Designing a minibinder against a Paenibacillaceae 3'-5' exonuclease

The surface covered by this minibinder lay mainly on the β-strands of its target, a 3'-5' exonuclease from Paenibacillaceae. It offered a strand edge available for backbone pairing, a hydrophobic patch and several acidic side chains. The 65-residue binder met it with a strand and two helices. None of the binders was made or assayed, and all structures and outcomes were computed.

Target sequence: MKTRSFTVIDFETSGLDPRKDRVIEMAAIRCVDGEIASEFSTLVRFDGKLSAKITELTGITDEMTATGMDEDTAFRILNRMIGDHVLIAHNAAFDLGFLHHSLLRIAGRSFPNSFIDTLTISRARHF

Starting binder sequence: QSFRIPGIPGSVLRLPGQPLDPESRELLAKRRKIYADYVSGIDSEDQLFKRAIALLREFKREVRQ

Predicted complex (target, then binder):
């Protein structure tokens, strides 16, 4: 099998709407030719109050987000790791929505990446 | 653990070409072996991507602690 360069991402968020909710934890690994080239994972600072449902689902509390990495810094690091690689996520529309709106808010622009949604792949493999 | 960002609990950043202390080199070697084992015997990109997601989620949980 020939393995190309790609970046896997995973977000936890304060809610489901990328226009009004925020990423509160992000993780990424960049894979190049069969090796993990880069790794990043951080809680992201969020000054709002998380609902009890979000804390139950994610395990992330208001206290944890208060000490997280500054959002602007976190997304700049993530953006450099992603570059223009193919993005991999388990529900890519969800993560891409948050990535798009966050980068637009922080940097005034977003970027087009090719992506692969493993949720679609998983359904095909189990049926 | 290794590659922790000072002053930011629950965070890790490892970039290519960073100087590594001995503990970090050992951890990186272990993680490279785990990835190499993931790709050995895989005959499809779909399996590779699914396993890479699983690996990322395990990594995220470890870093948060």
């Amino acid at each position: 099998m020939k393995t190309r360069s790609f970046t896997v991402i995973d977000f936890e968020t304060s809610g489901l709407d990328p226009r009004k909710d925020r990423v509160i934890e992000m993780a990424a690994i960049r894979c190049v030719d069969g090796e993990i080239a880069s790794e990043f994972s951080t809680l992201v600072r969020f000054d709002g109050k998380l609902s009890a449902k979000i804390t139950e689902l994610t395990g992330i509390t208001d206290e944890m987000t208060a000490t997280g990495m500054d959002e602007d810094t976190a997304f700049r690091i993530l953006n450099r790791m992603i570059g223009d690689h193919v993005l991999i996520a388990h529900n890519a529309a969800f993560d891409l929505g948050f990535l798009h709106h966050s980068l637009l808010r922080i940097a005034g622009r977003s970027f087009p990446n090719s992506f692969i949604d493993t949720l679609t792949i998983s359904r095909a493999r189990h049926f | 653990q290794s590659f922790r960002i000072p002053g930011i609990p629950g965070s890790v950043l490892r970039l290519p070409g960073q100087p590594l202390d001995p503990e970090s080199r050992e951890l990186l070697a272990k993680r490279r072996k785990i990835y190499a084992d993931y790709v050995s015997g895989i005959d499809s990109e779909d399996q590779l991507f699914k396993r890479a997601i699983a690996l990322l989620r395990e990594f995220k949980r470890e870093v948060r602690q």

Each variant was built on the current lead, the best design up to that point, and compared with it. All changes were in the binder.

The first variant, L13H+F49V, was predicted to impair binding severely. In the starting design, binder L13 rested against target F40 and I77, and binder F49 against target F6 and I88. A more polar histidine and a smaller valine may have suited these hydrophobic sites poorly, but the variant could not be placed reliably, and neither change was isolated.

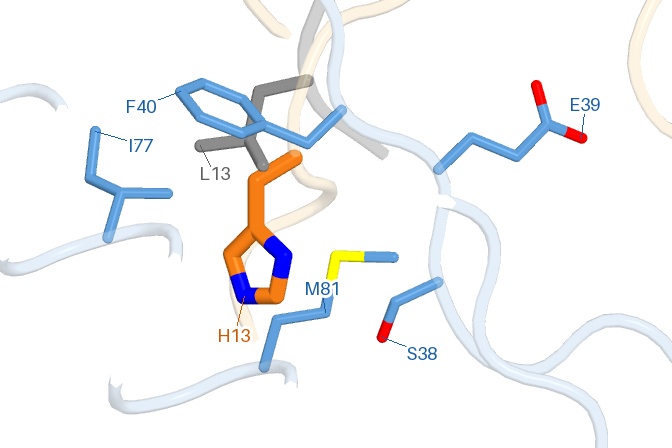
L13H, with the old side chain in gray, the new one in orange, and target residues including F40 and I77 in blue. These views use one predicted model apiece and draw its polar contacts as dashes; the text follows the consensus of the predictions, so the two can differ.

F59L made the modelled interaction much weaker. Binder F59, in the second helix, had lain across target strand residues E39, F40 and S41. No dependable bound arrangement emerged with leucine, suggesting that hydrophobicity alone could not replace the broad, flat ring.

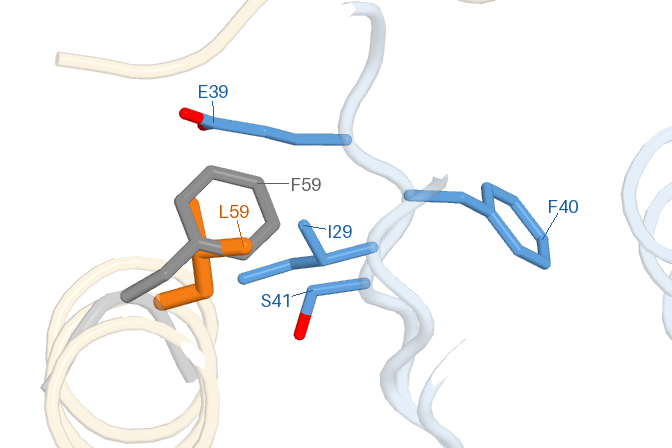
F59L beside target I29, E39, F40 and S41.

With I42L, the modelled interface was about as good as before. This binder loop position lost its contact with target M1, which therefore seemed dispensable. The starting design remained the current lead.

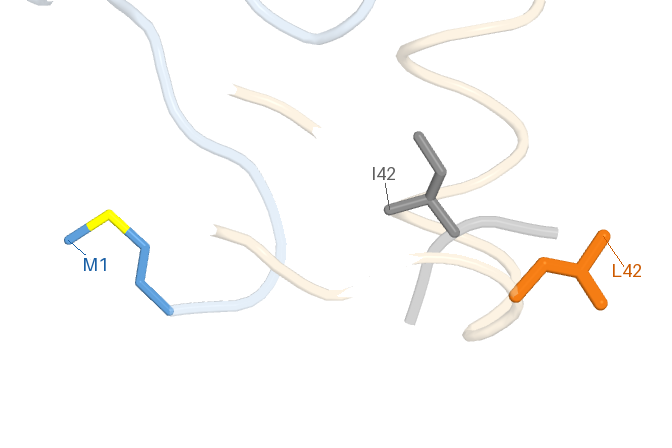
I42L near target M1.

V12Y improved the modelled interface. This binder strand residue kept its backbone hydrogen bond to target S41, while the larger side chain reached target E39, plausibly reinforcing the strand pairing. Elsewhere, binder Y35 traded packing against target C31, E35 and I36 for a hydrogen bond to the backbone of target T3. The variant became the current lead.

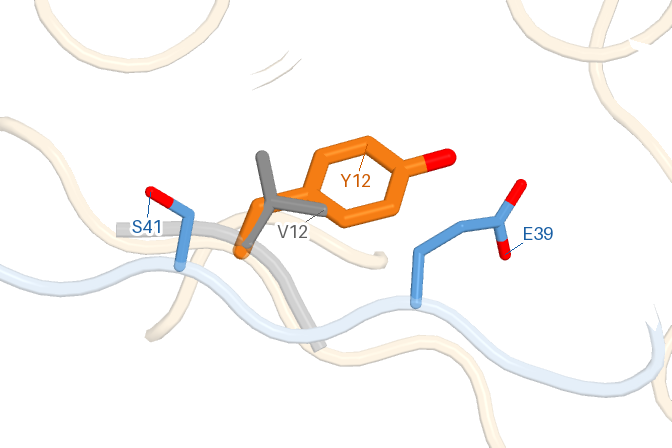
V12Y with target E39 and S41.

The modelled interaction got weaker with A36D+Y38F. In the binder's first helix, position 36 made no lasting target contact in either form. Binder Y38 had hydrogen-bonded to and packed against target K2 and T3, whereas phenylalanine kept only the packing against K2. The lost bonds offered a likely explanation, although an effect of the new aspartate could not be excluded.

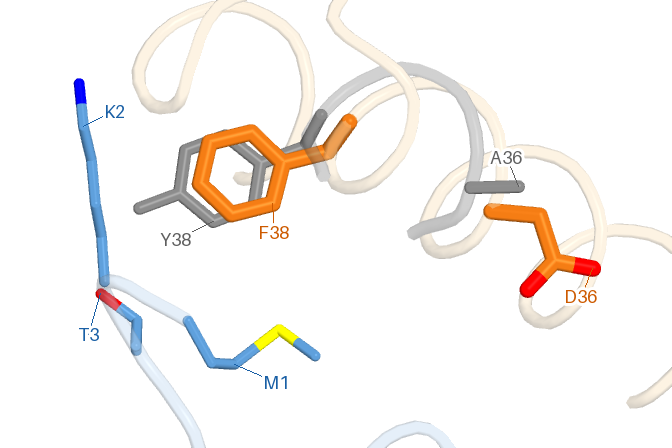
A36D+Y38F with target M1, K2 and T3.

L28M+F59Y caused the modelled interface to deteriorate sharply. Binder position 28, in the first helix, shifted its contact from target E35 to I36, while the ring at binder position 59 lost target I29. This variant alone could not show which change was responsible.

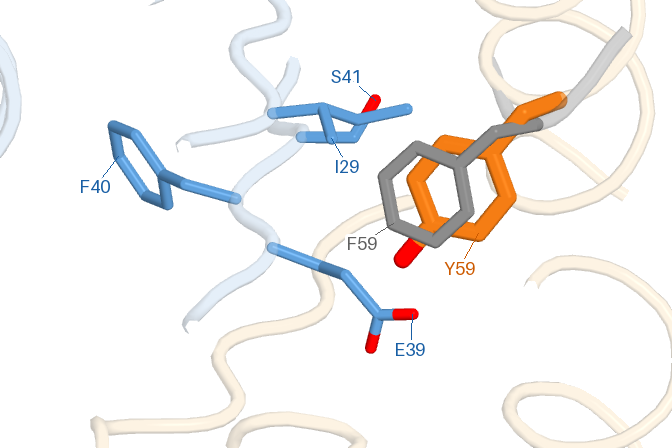
F59Y among target I29, E39, F40 and S41.

R32M+A52G was predicted to impair binding greatly. Methionine removed the salt bridge between binder R32 and target E35, and glycine removed the methyl group that binder A52 had set against target F6. Glycine also tends to destabilize helices. Either change could have contributed, and hydrogen bonds to target K2 and T3 disappeared as well.

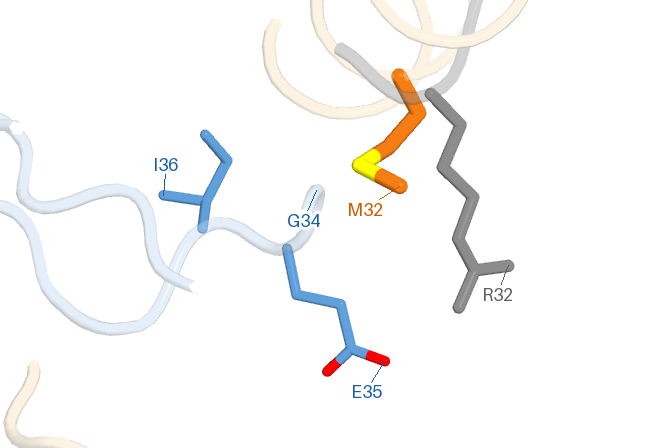
R32M beside target G34, E35 and I36.

Y35Q weakened the modelled interaction. The binder's tyrosine had hydrogen-bonded to the backbone of target T3 and leaned on target D33 and G34. Glutamine bonded to the backbone of target G34 instead, and the salt bridge from binder R32 to target E35 was lost. The new bond apparently did not make up for these losses.

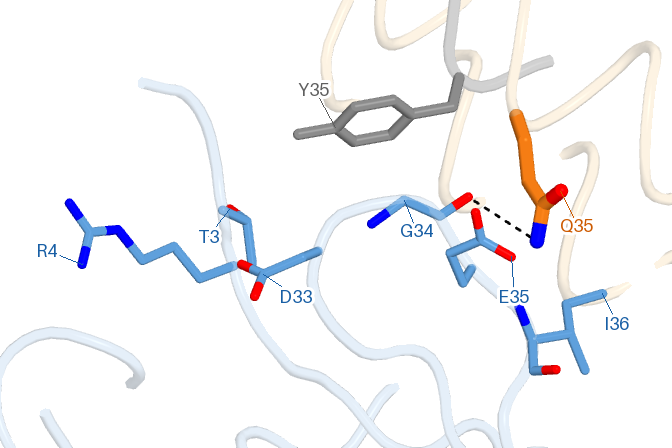
Y35Q with target T3, D33, G34 and E35.

Predicted binding was essentially unchanged by L15E. The binder's loop leucine had only grazed target A37 and S38, and glutamate formed a salt bridge with target R80. However, binder R32 lost its bridge to target E35, perhaps cancelling the gain. The change was not kept.

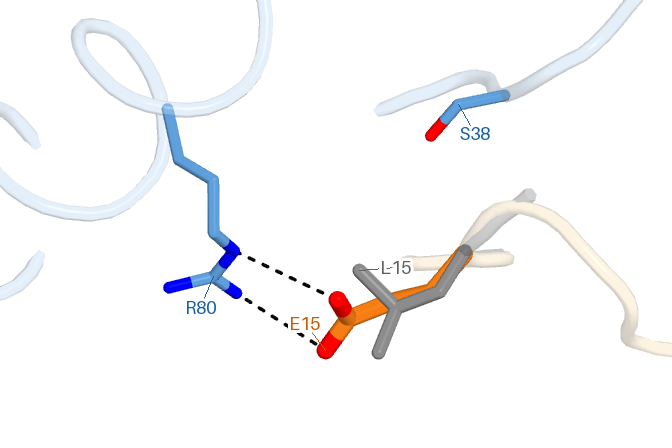
L15E near target S38 and R80.

F59Y on its own made the modelled interaction far weaker. The ring still touched target E39 and S41 but no longer I29, suggesting that the site accommodated an added hydroxyl poorly. This change was thus sufficient to explain the earlier result with L28M+F59Y.

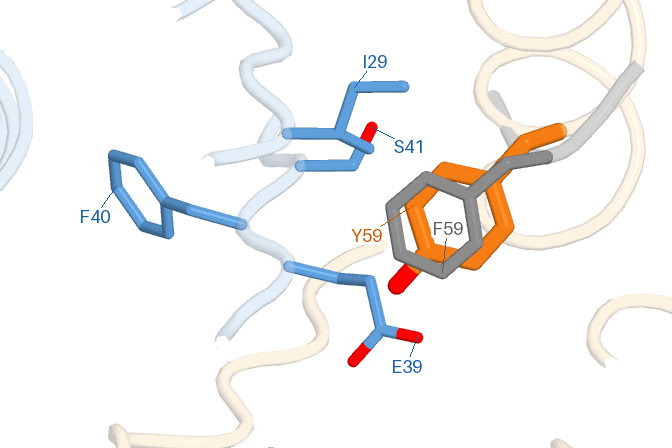
F59Y alongside target I29, E39, F40 and S41.

The modelled interface deteriorated with F49G. Binder F49, in the second helix, had covered target T3, F6 and I88, whereas glycine scarcely reached target I88 and T118. Removing the ring probably left the hydrophobic patch underfilled.

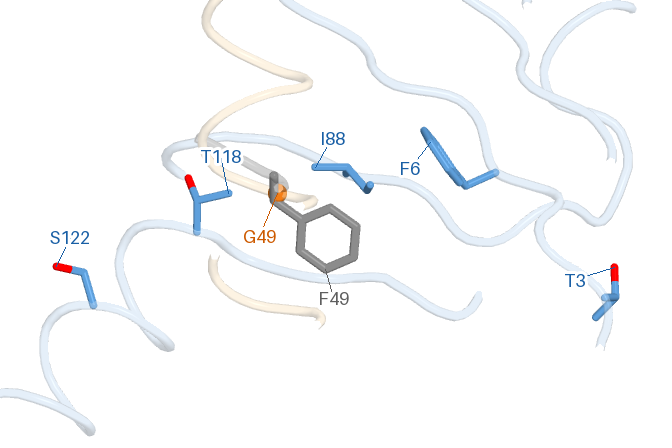
F49G with target T3, F6, I88 and T118.

F49W was also predicted to impair binding. Tryptophan lay against target I121, away from the phenylalanine's partners. Taken with glycine, and consistent with the earlier valine variant, this suggested a site that fitted phenylalanine better than either smaller or larger residues.

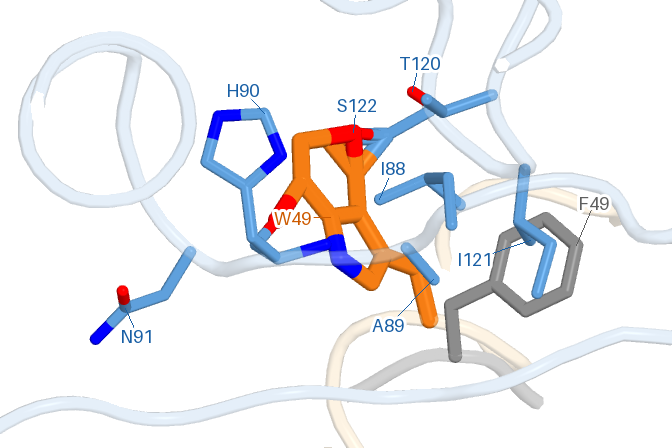
F49W near target I88, H90 and I121.

Y12N+R57K gave a weaker modelled interaction. Binder N12 preserved the strand pairing and replaced packing against target E39 with a hydrogen bond. Binder K57, in the second helix, retained the salt bridge to target D10. The contacts changed more at position 12, but the effects of the two changes could not be separated.

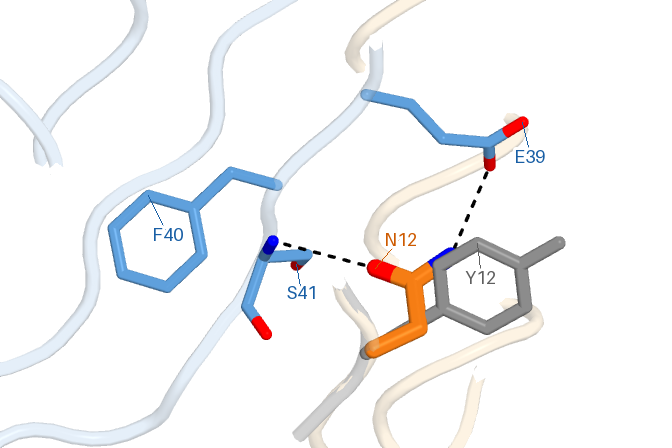
Y12N beside target E39, F40 and S41.

L56A left predicted binding about the same. From the second helix, binder L56 had touched target V8, I9, D10, A27, A28 and I29, while alanine reached only I29. The contacts did not explain why losing so much packing cost so little. The current lead still carried V12Y alone.

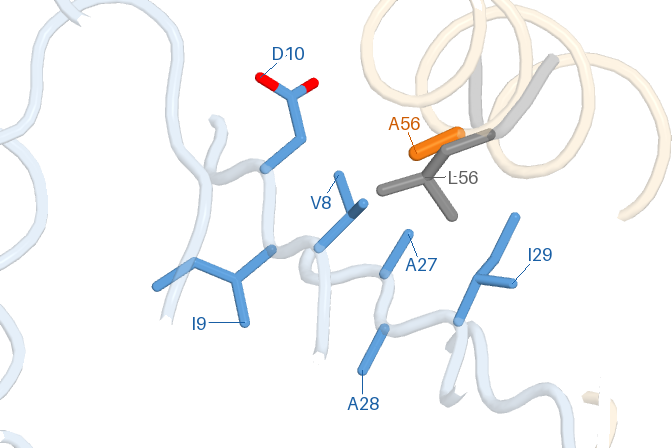
L56A with target V8, D10, A27 and I29.

With L28Q+L56A, the modelled interaction got stronger. Binder L28 had simply rested against target E35. Glutamine, whose amide can both donate and accept hydrogen bonds, bonded to that residue and to the backbone of target G34 and I36. Binder A56 touched target V8 and I29. Because L56A alone had been neutral, the gain probably came from L28Q, though it may have depended on the pairing. Both changes joined V12Y in the current lead.

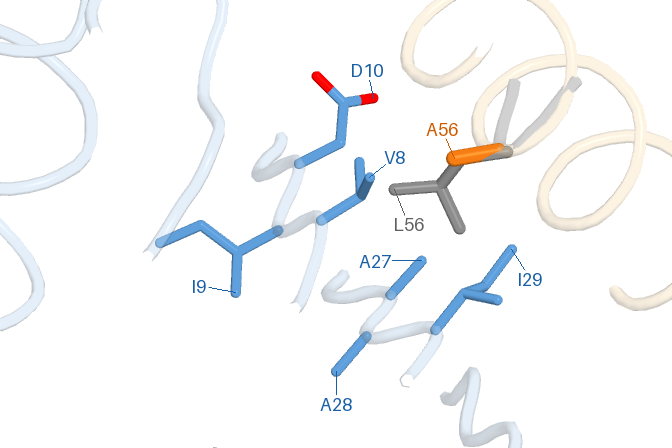
L56A among target V8, A27, A28 and I29.

S11A was predicted to impair binding. Serine and alanine both contacted target T42 from the binder's strand, but nearby binder P9 lost contact with target T67. The hydroxyl may have helped shape this stretch of the binder, although the direct contacts gave no clear reason.

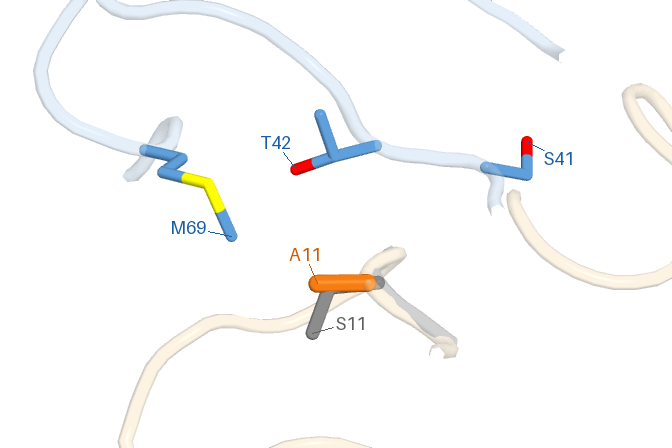
S11A near target S41, T42 and M69.

F59N made the modelled interface deteriorate severely. Asparagine hydrogen-bonded to target E39 but gave up the ring's packing against target I29, E39 and S41. Together with leucine and tyrosine, it pointed to a preference for an aromatic ring without a polar group.

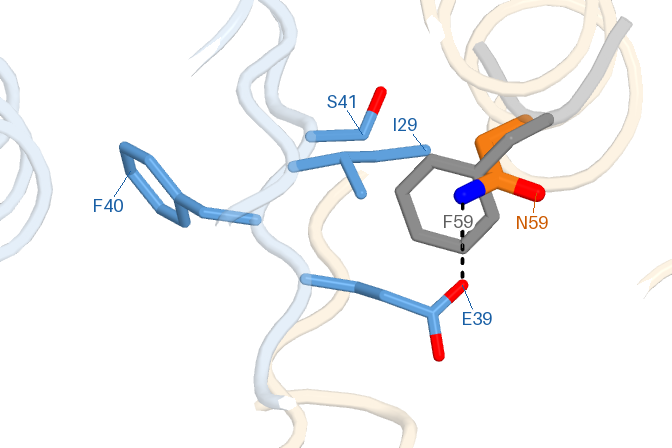
F59N with target I29, E39, F40 and S41.

R31F was predicted to improve binding. In the first helix, binder R31 had contacted target C31 and I36. Phenylalanine kept these partners and added target F6, G34 and E35, while binder L27 settled against target I29, I36 and E39. A rigid, nonpolar ring probably matched this partly hydrophobic surface better than a flexible, charged side chain. The change was kept.

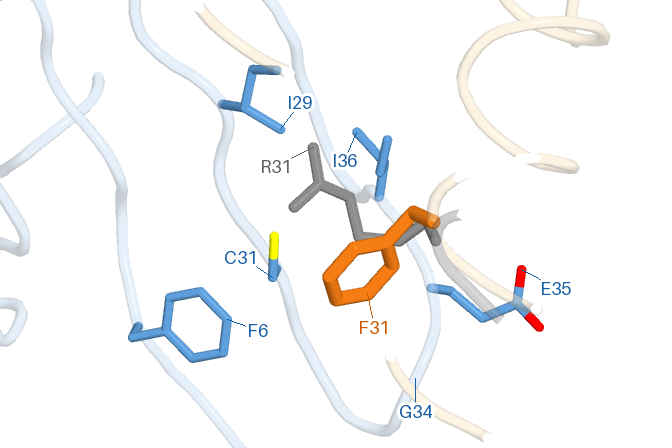
R31F beside target F6, C31, G34, E35 and I36.

The best design overall was V12Y+L28Q+R31F+L56A. Its interface was modelled with confidence, and its predicted binding was far better than that of the starting design.

Final binder sequence: QSFRIPGIPGSYLRLPGQPLDPESRELQAKFRKIYADYVSGIDSEDQLFKRAIALAREFKREVRQ

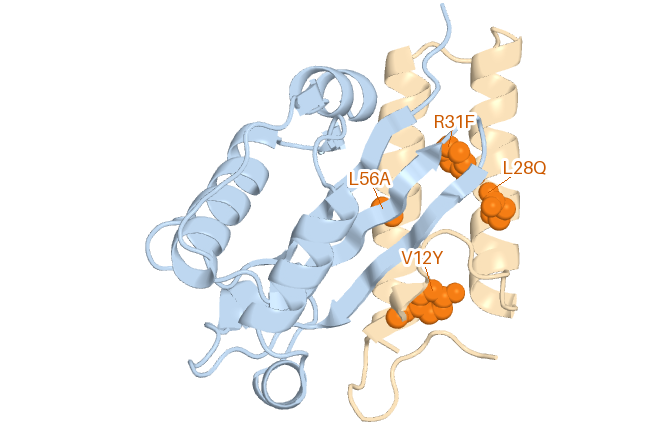
The whole final complex, with the target in pale blue, the binder in pale orange and the side chains that differ from the start as orange spheres.

The predictions favored a binder strand paired with the target's edge at E39 and S41, with tyrosine at binder position 12 adding packing and serine retained at 11. They also favored phenylalanine at binder positions 31 and 49, around target F6, and especially at 59, over the paired target strand. The more polar surroundings suited hydrogen-bonding side chains: binder Q28 near target E35 and I36, and binder Y35 and probably Y38 near target T3. Binder R32, R57, K60 and R64 kept salt bridges to the target's acidic residues, although their individual contributions were not isolated.

Binder position 56 tolerated a small side chain, and loop positions 15 and 42 accepted the changes tried. The predictions argued against replacing binder F59 even with similar residues, shrinking or enlarging binder F49, and giving up a well-seated aromatic ring for a new hydrogen bond.